Fitting a nanobody to a Lactamase_B domain-containing protein

An isoleucine sits on a strand of the target, a Lactamase_B domain-containing protein from Rhabditida, in a site lined with valines and leucines and bordered by more polar loops. The binder is a nanobody. All structures and effects on binding described here are computed rather than measured.

Target sequence: MRAARIYRPYRKLSPHIEVWKTPGHTQHDLSVLVHDVASYGTMAIVGDLIPSEALISEKRDALDEESVWDSAIKRQNANLIICMADWIVPGHGQPFRVLPHYRQKAGCTRLLAQRHNAVKI

Starting nanobody: QVQLQESGGGLVQAGGSLRLSCAASGTFDIDLYSGWYRQAPGKQREWVAGILFIGVTFYADFVKGRFTISRDNAKNTVFLQMNSLKPEDTAVYYCNRIIIRGGSLEVPWGKGTQVTVSS

A model of the two together, with the target as the first chain:
Amino acid sequence: MRAARIYRPYRKLSPHIEVWKTPGHTQHDLSVLVHDVASYGTMAIVGDLIPSEALISEKRDALDEESVWDSAIKRQNANLIICMADWIVPGHGQPFRVLPHYRQKAGCTRLLAQRHNAVKI
Amino acid sequence: QVQLQESGGGLVQAGGSLRLSCAASGTFDIDLYSGWYRQAPGKQREWVAGILFIGVTFYADFVKGRFTISRDNAKNTVFLQMNSLKPEDTAVYYCNRIIIRGGSLEVPWGKGTQVTVSS
């Protein structure tokens, strides 16, 4: 999985842990992907980029109100995380598994194709 | 603001053991990950071990079962038990955490503790 700047990790803390810049809720939000977690696969720790499973499972929109820095960028970054993770640790509530229809709603086939093309350019 | 303090370093002979501690102070909502790193003179900082909030642990290949990371949530402290120490383990050891504070994700670092393993 390779990408242009927005499709690449900002920093690797270990062979398993990547930090991503995922602005949206604020201008400076970070997310962390932890790879190869036994029984879980890839876990994404996202804070208020994805406040809860309900934001994904029911309807994906800017329900995070007026305090969101940029709802379009937030949605784009949330979708990218949904496409890369097997489990998500949200800002509020319990960790949840990324279901296949969450990935369909996020448009992962299209998003991964865009990411692939950005790396070639 | 979260502050991390390592302790437990010192001088030990090869084959000996040390237990490092990383205590966190300050306010935060959730502690998601704790990691140990080391930096020897003239080398880059390298990852040693990590532990997730769910208890899953990770180790660098060079550890080879000699080190064990653990956590005491009541004391907000993470430990690194280091056994069968070798001169090659001589380094400054740092801890970090991945935390949520005020809804934002932060990655604070400690100041480090010196471990010296004599032959």

Numbering runs sequentially along each chain, without an antibody scheme. Each step mutates the parent, the best nanobody so far. Initially, its CDR1 loop meets target Ile17 and Ile45, CDR2 spreads over Val34, Val37, Tyr40 and their surroundings, and CDR3 covers Leu13, Leu30 and Val32.

Step 1 makes Tyr33Leu + Val56Arg + Gly103Ile + Leu105Tyr, and the predicted verdict is much worse binding. In the parent, Tyr33, Val56 and Leu105 rest against hydrophobic target residues: Ile17, Val37, and the Leu30 and Val32 pair. Added charge and bulk may suit these surfaces poorly, but the mutant cannot be placed reliably, so its contacts are unknown.

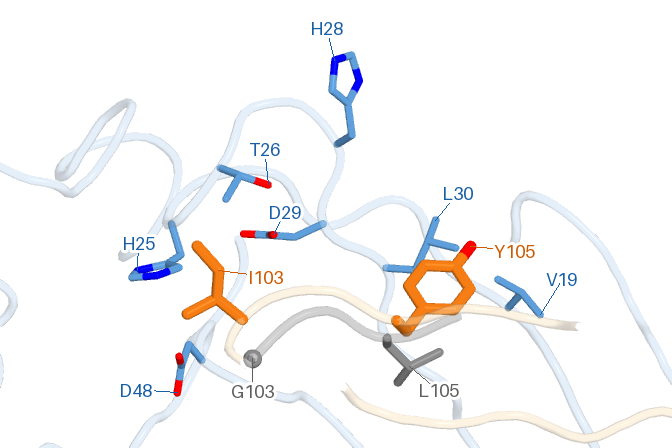
Leu105Tyr + Gly103Ile laid onto the parent's pose near target His28, Leu30 and Asp48, with old side chains gray, new ones orange and target residues blue. These views use one predicted model apiece and draw its polar contacts as dashes; some don't hold up in repeat predictions, and the text doesn't count them.

The step 2 mutant, Ile54Leu + Gly103Ser, is classed as strongly affinity-reducing in the prediction. Binder Ile54 touches target Tyr40 and Met43, whereas leucine, branching farther out, keeps only Met43. The new serine grazes target Thr26 and Asp29, and CDR2 also loses target Pro95 and Asp36. Looser CDR2 packing is a plausible cause.

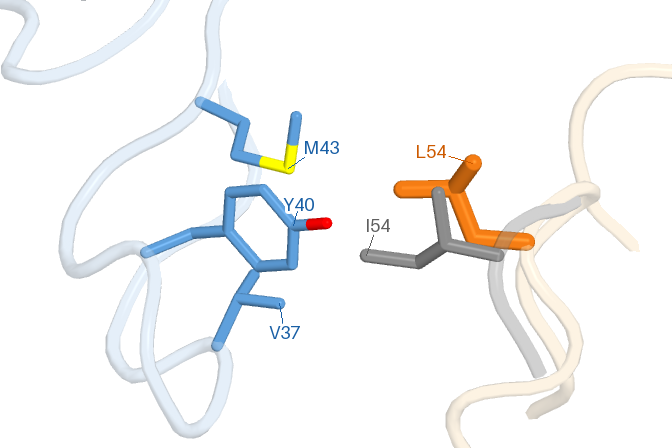
Ile54Leu beside target Val37, Tyr40 and Met43.

In step 3, the computed annotation for Leu105Arg + Val107Thr is sharply affinity-reducing. Arginine replaces a leucine lying on target Leu30 and Val32, and threonine replaces a valine that brushes target Leu13. No dependable pose emerges, perhaps because both mutations bring polar groups to greasy surfaces.

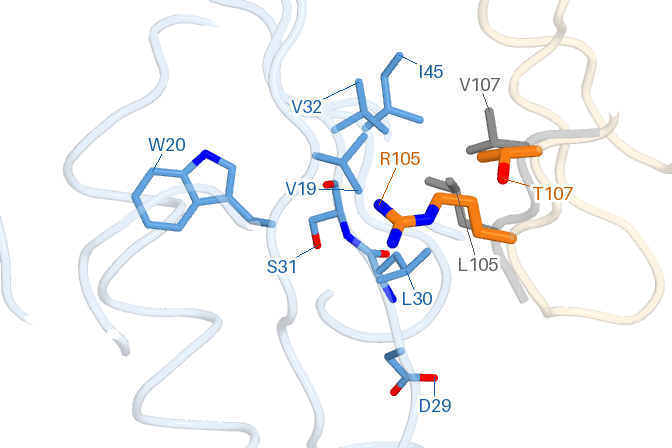
Leu105Arg + Val107Thr overlaid on the parent's pose, with target Val19, Leu30 and Val32.

Step 4 makes Leu32Tyr + Val56Leu, and the modelled verdict is improved binding. The tyrosine keeps target Ile45 and extends to Val89, while binder position 56 shifts from target Val37 to Ala38. Binder Gly103 gains a backbone-to-backbone hydrogen bond with target Asp48, although binder Trp47 and Phe58 lose some packing. The broader ring and new bond may outweigh those losses. This design becomes the parent.

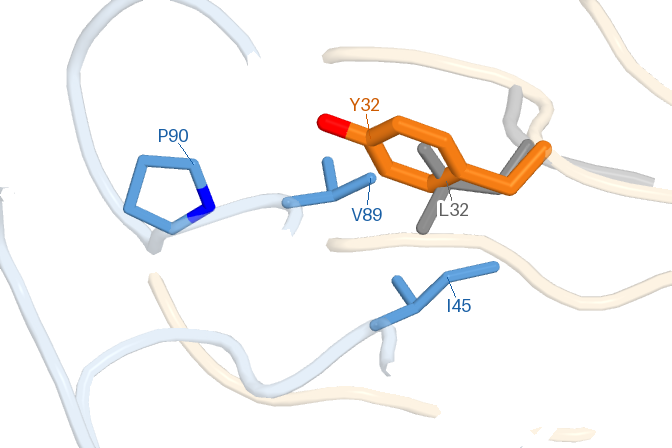
Leu32Tyr with target Ile45, Val89 and Pro90.

The step 5 mutant, Tyr32Val + Ile54Glu + Leu56Met + Ile98Leu, is predicted to be strongly affinity-reducing. Its placement is uncertain. Valine is probably too short to span target Ile45 and Val89, and glutamate puts a charge where isoleucine meets target Tyr40, but neither effect is isolated.

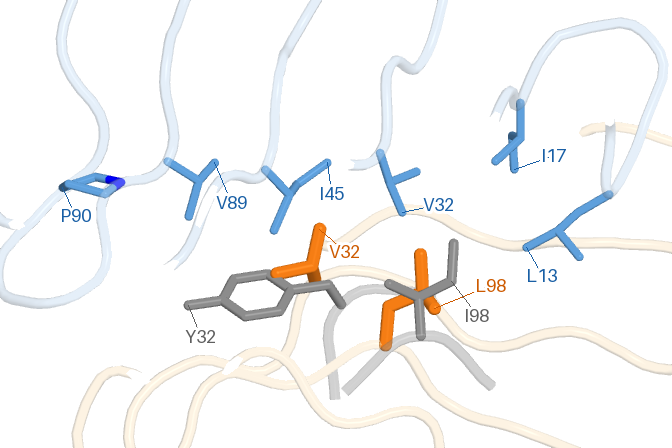
Ile98Leu + Tyr32Val among target Leu13, Val32, Ile45 and Val89.

For Tyr32Phe + Ile100Lys + Gly103Thr + Leu105Lys, step 6, the annotation is a large predicted loss of affinity. The parent's Leu105 lies against target Leu30, Ser31, Val32 and Ile45, and its Ile100 skims Ile45. Burying lysines there would probably be costly, though there is no trustworthy mutant pose to confirm it.

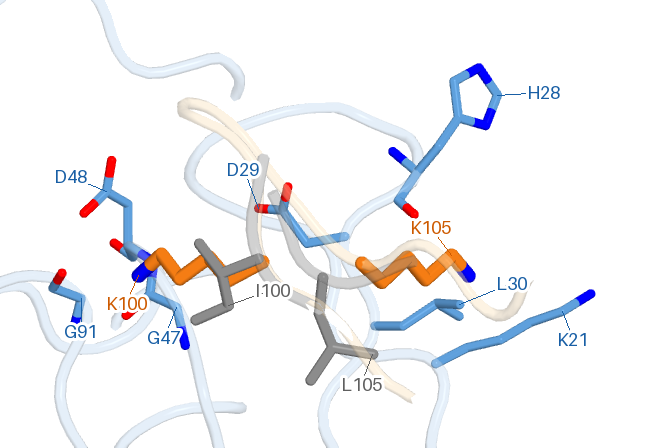
Leu105Lys + Ile100Lys superimposed on the parent's pose near target Leu30, Gly47 and Asp48.

Step 7 makes Tyr32Trp + Tyr33Val + Phe58Tyr + Leu105Ala, and binding is predicted to improve. Tryptophan covers target Ile45 and Val89 and adds Pro95. Binder Tyr58 keeps target His16 and, now carrying a hydroxyl, hydrogen-bonds to the backbone of target Asp36.

The other two side chains shrink: Val33 only grazes target Ile17, and Ala105 retains just target Ile45. Binder Ile98 and Ile100 now also press on Ile45, while binder Tyr37 loses its hydrogen bond to target Leu13. Closer packing around Ile45 may explain the gain, but the credit belongs to the whole set, which is carried forward as the parent.

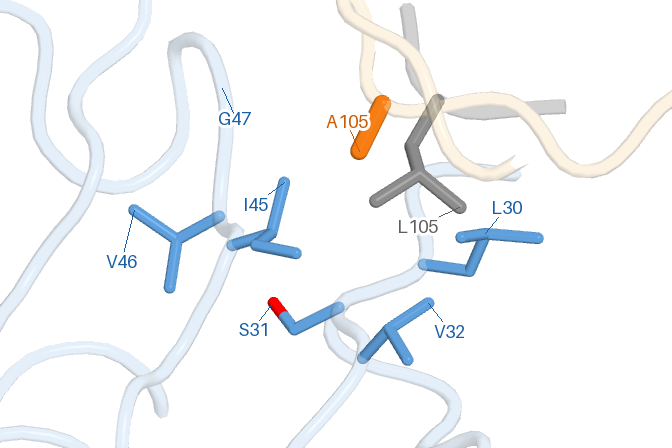
Leu105Ala with target Leu30, Ser31, Val32 and Ile45.

The step 8 mutant, Ile98Asn + Ala105Val, is computed to be strongly affinity-reducing. Binder Ile98 bridges target Ile17, Val32 and Ile45, whereas asparagine keeps only Val32. The new valine adds target Leu30 and Val46, apparently too little to offset a polar amide in a hydrophobic cluster.

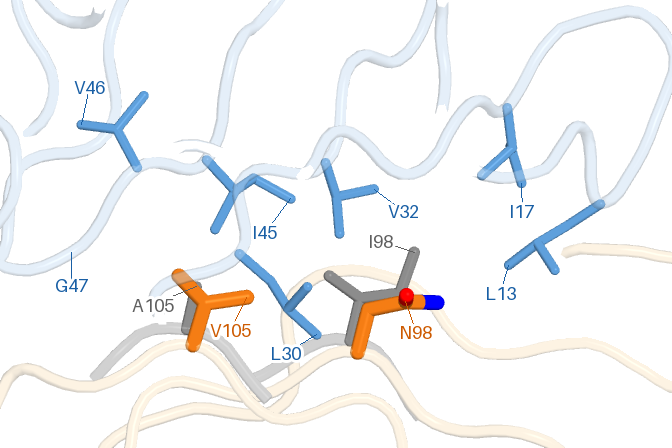
Ala105Val + Ile98Asn among target Ile17, Leu30, Val32 and Ile45.

In step 9, the predicted annotation for Phe53Trp + Ile98Leu is a steep fall in affinity. Position 53 keeps target Met43 but loses Tyr40, position 98 loses target Ile17, and binder Ala105 leaves target Ile45. Both replacements are hydrophobic, which suggests that shape matters as well as greasiness.

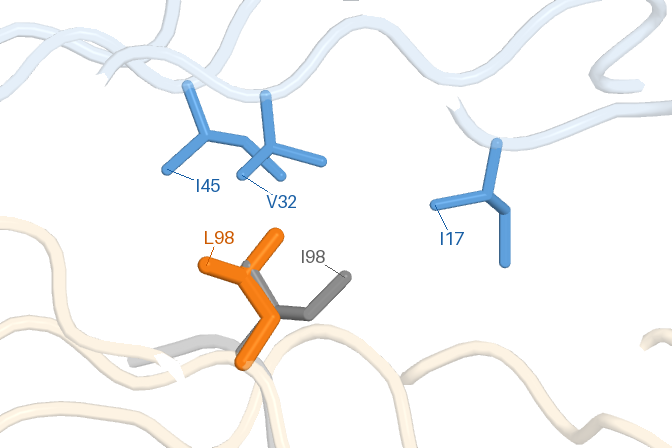
Ile98Leu against target Ile17, Val32 and Ile45.

Step 10 makes Phe53Met + Tyr58His + Ile98Val + Gly103Ser, and the computed verdict is far weaker binding. The nanobody sits differently. Position 53 leaves target Tyr40 and Met43, the shorter Val98 makes only glancing contacts, and the hydrogen bonds to target Asp36 and Asp48 disappear. New packing by the histidine on target Ile17 and Val34 seemingly cannot compensate.

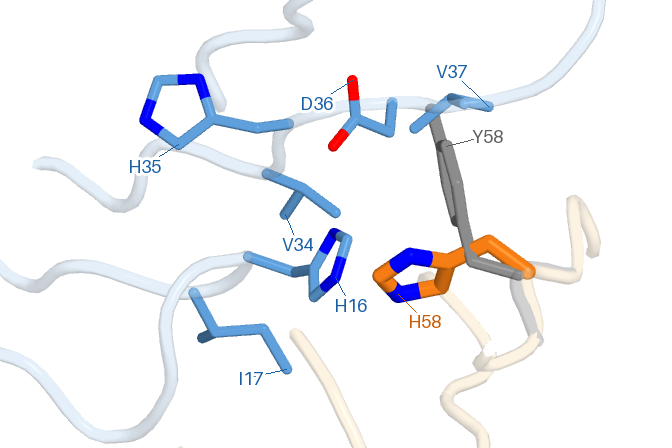
Tyr58His with the parent laid onto the new pose, near target His16, Ile17, Val34 and Asp36.

The step 11 mutant, Trp32Leu + Val33Tyr + Phe53His + Tyr58Phe, is modelled as severely affinity-reducing. It has no convincing pose. The mutations remove the ring that reaches target Pro95 and the hydroxyl near target Asp36, and put a more polar ring where phenylalanine meets target Tyr40 and Met43. Any of these could contribute.

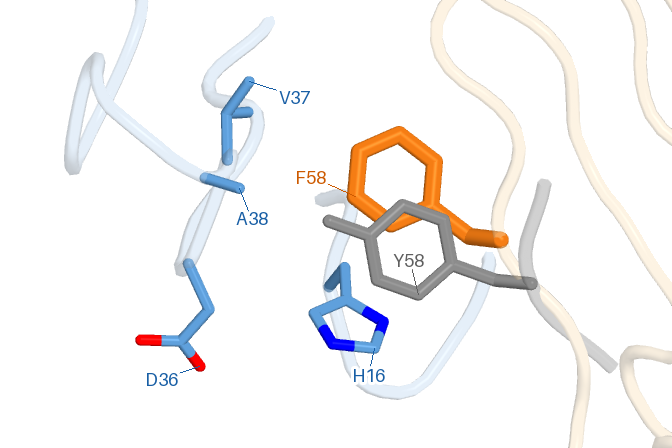
Tyr58Phe beside target His16, Asp36 and Val37.

For Trp32Leu + Val33Tyr alone, step 12, the computed annotation is affinity-reducing. Leucine holds target Ile45 and Val89 but misses Pro95, while tyrosine regains target Ile17. The large ring thus seems more useful at binder position 32 than at 33. The loss is smaller than in step 11, implicating that step's additional pair of mutations.

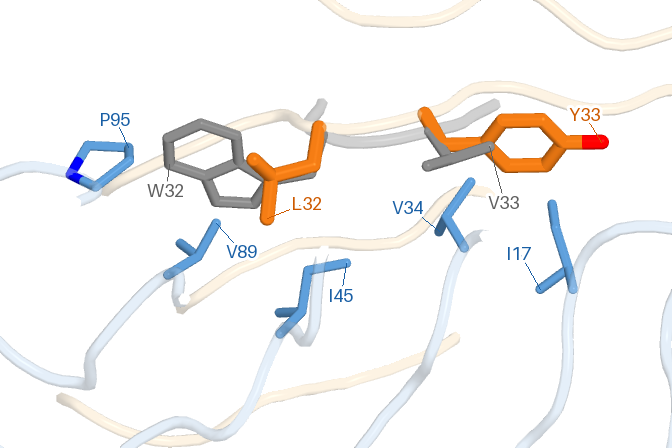
Trp32Leu + Val33Tyr with target Ile17, Ile45, Val89 and Pro95.

Step 13 makes Leu52Val + Ile100Tyr + Gly103Phe + Ala105Tyr, and predicted binding worsens greatly. In the parent, Leu52 touches target Val37, while the three CDR3 residues lie close against target Ile45, Asp48, Val89 and Gly91. Three aromatic rings may overcrowd that space, although the mutant's position is unresolved.

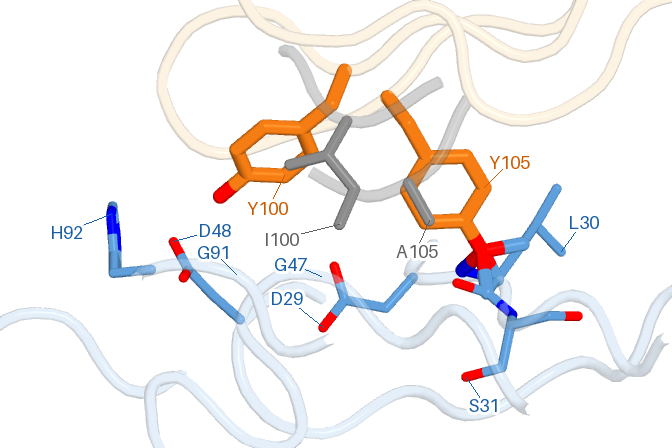
Ala105Tyr + Ile100Tyr near target Leu30, Asp48 and Gly91.

The step 14 mutant, Trp32Leu + Val33Phe + Ile54Ser + Ala105Leu, is expected to be strongly affinity-reducing. It shrinks the side chains that reach target Pro95 and Tyr40 and enlarges two near target Ile45. Lost hydrophobic cover may be responsible, but no reliable complex is available to show it.

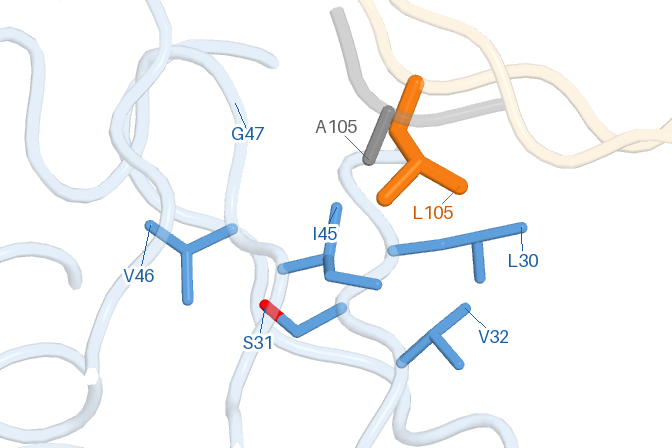
Ala105Leu beside target Leu30, Val32 and Ile45.

In step 15, the annotation for Tyr58Phe + Ile98Leu + Ala105Leu + Glu106Lys is reduced predicted affinity. The pose changes, with both new leucines away from target Ile45: Leu98 meets target Leu13 and Val32, and Leu105 meets target Arg11 and Val19. The phenylalanine lacks the bond to target Asp36, and the lysine finds no steady partner. Dispersal of the cluster around Ile45 may account for the decline.

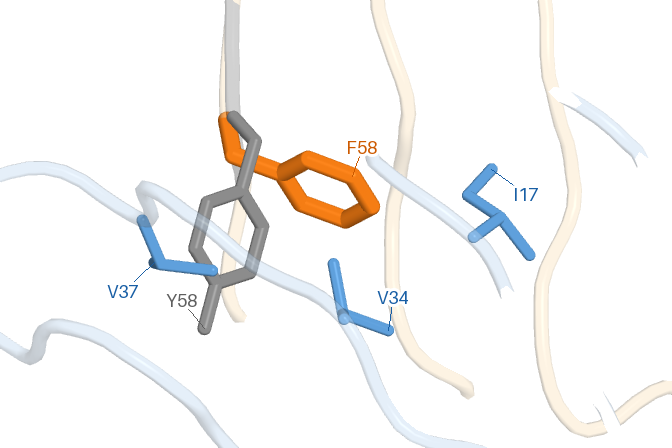
Tyr58Phe with the parent overlaid on the new pose, beside target Ile17, Val34 and Val37.

Step 16 makes Leu52Tyr + Asn96Tyr + Ile98Val + Gly103Arg, and the modelled verdict is much worse binding. Arginine keeps the backbone bond to target Asp48, forms salt bridges with Asp48 and Glu65, and hydrogen-bonds to His92. Both tyrosines add packing. The valine loses target Ile17 and Ile45, which may matter, but the contacts do not readily explain so large a drop.

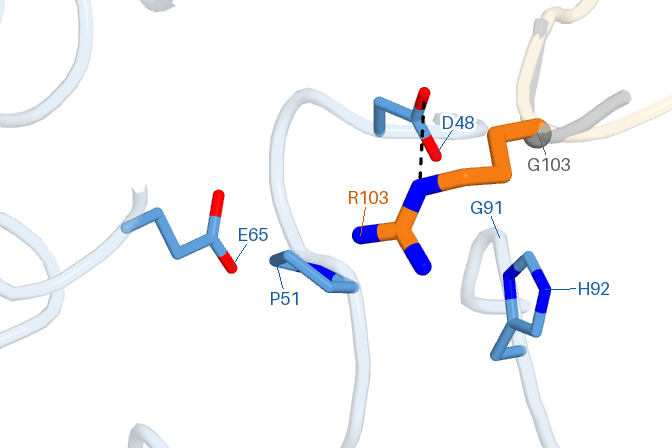
Gly103Arg with target Asp48, Glu65 and His92.

The best design is therefore that of step 7, predicted to bind far better than the starting nanobody. It carries Leu32Trp + Tyr33Val + Val56Leu + Phe58Tyr + Leu105Ala, and its interface is modelled with confidence.

Final nanobody: QVQLQESGGGLVQAGGSLRLSCAASGTFDIDWVSGWYRQAPGKQREWVAGILFIGLTYYADFVKGRFTISRDNAKNTVFLQMNSLKPEDTAVYYCNRIIIRGGSAEVPWGKGTQVTVSS

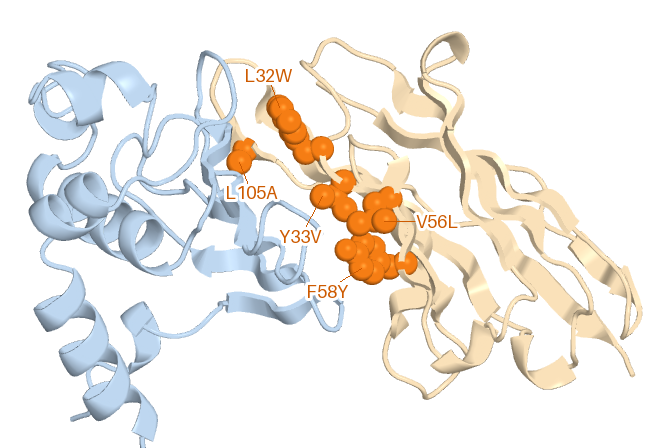
The whole final complex, target pale blue and nanobody pale orange, with side chains that differ from the start as orange spheres.

The predictions favor a closely fitted hydrophobic cluster around target Ile45. The binder supplies it with a large aromatic at 32 that reaches target Val89 and Pro95, and isoleucines at 98 and 100, accompanied by small side chains at 33 and 105. Nearby, binder Leu52, Phe53 and Ile54 cover target Val37, Tyr40 and Met43, and framework Tyr37 and Trp47 cover target Leu13 to Pro15. Binder Tyr58 and Gly103 add hydrogen bonds to the target backbone at Asp36 and Asp48.

The predictions disfavor charged or polar residues on the greasy surfaces, extra bulk in CDR3, and even conservative replacement of binder Phe53, Ile54, Ile98 or Gly103. Because every step combines mutations, these preferences are patterns across designs, and none is established for a single position alone.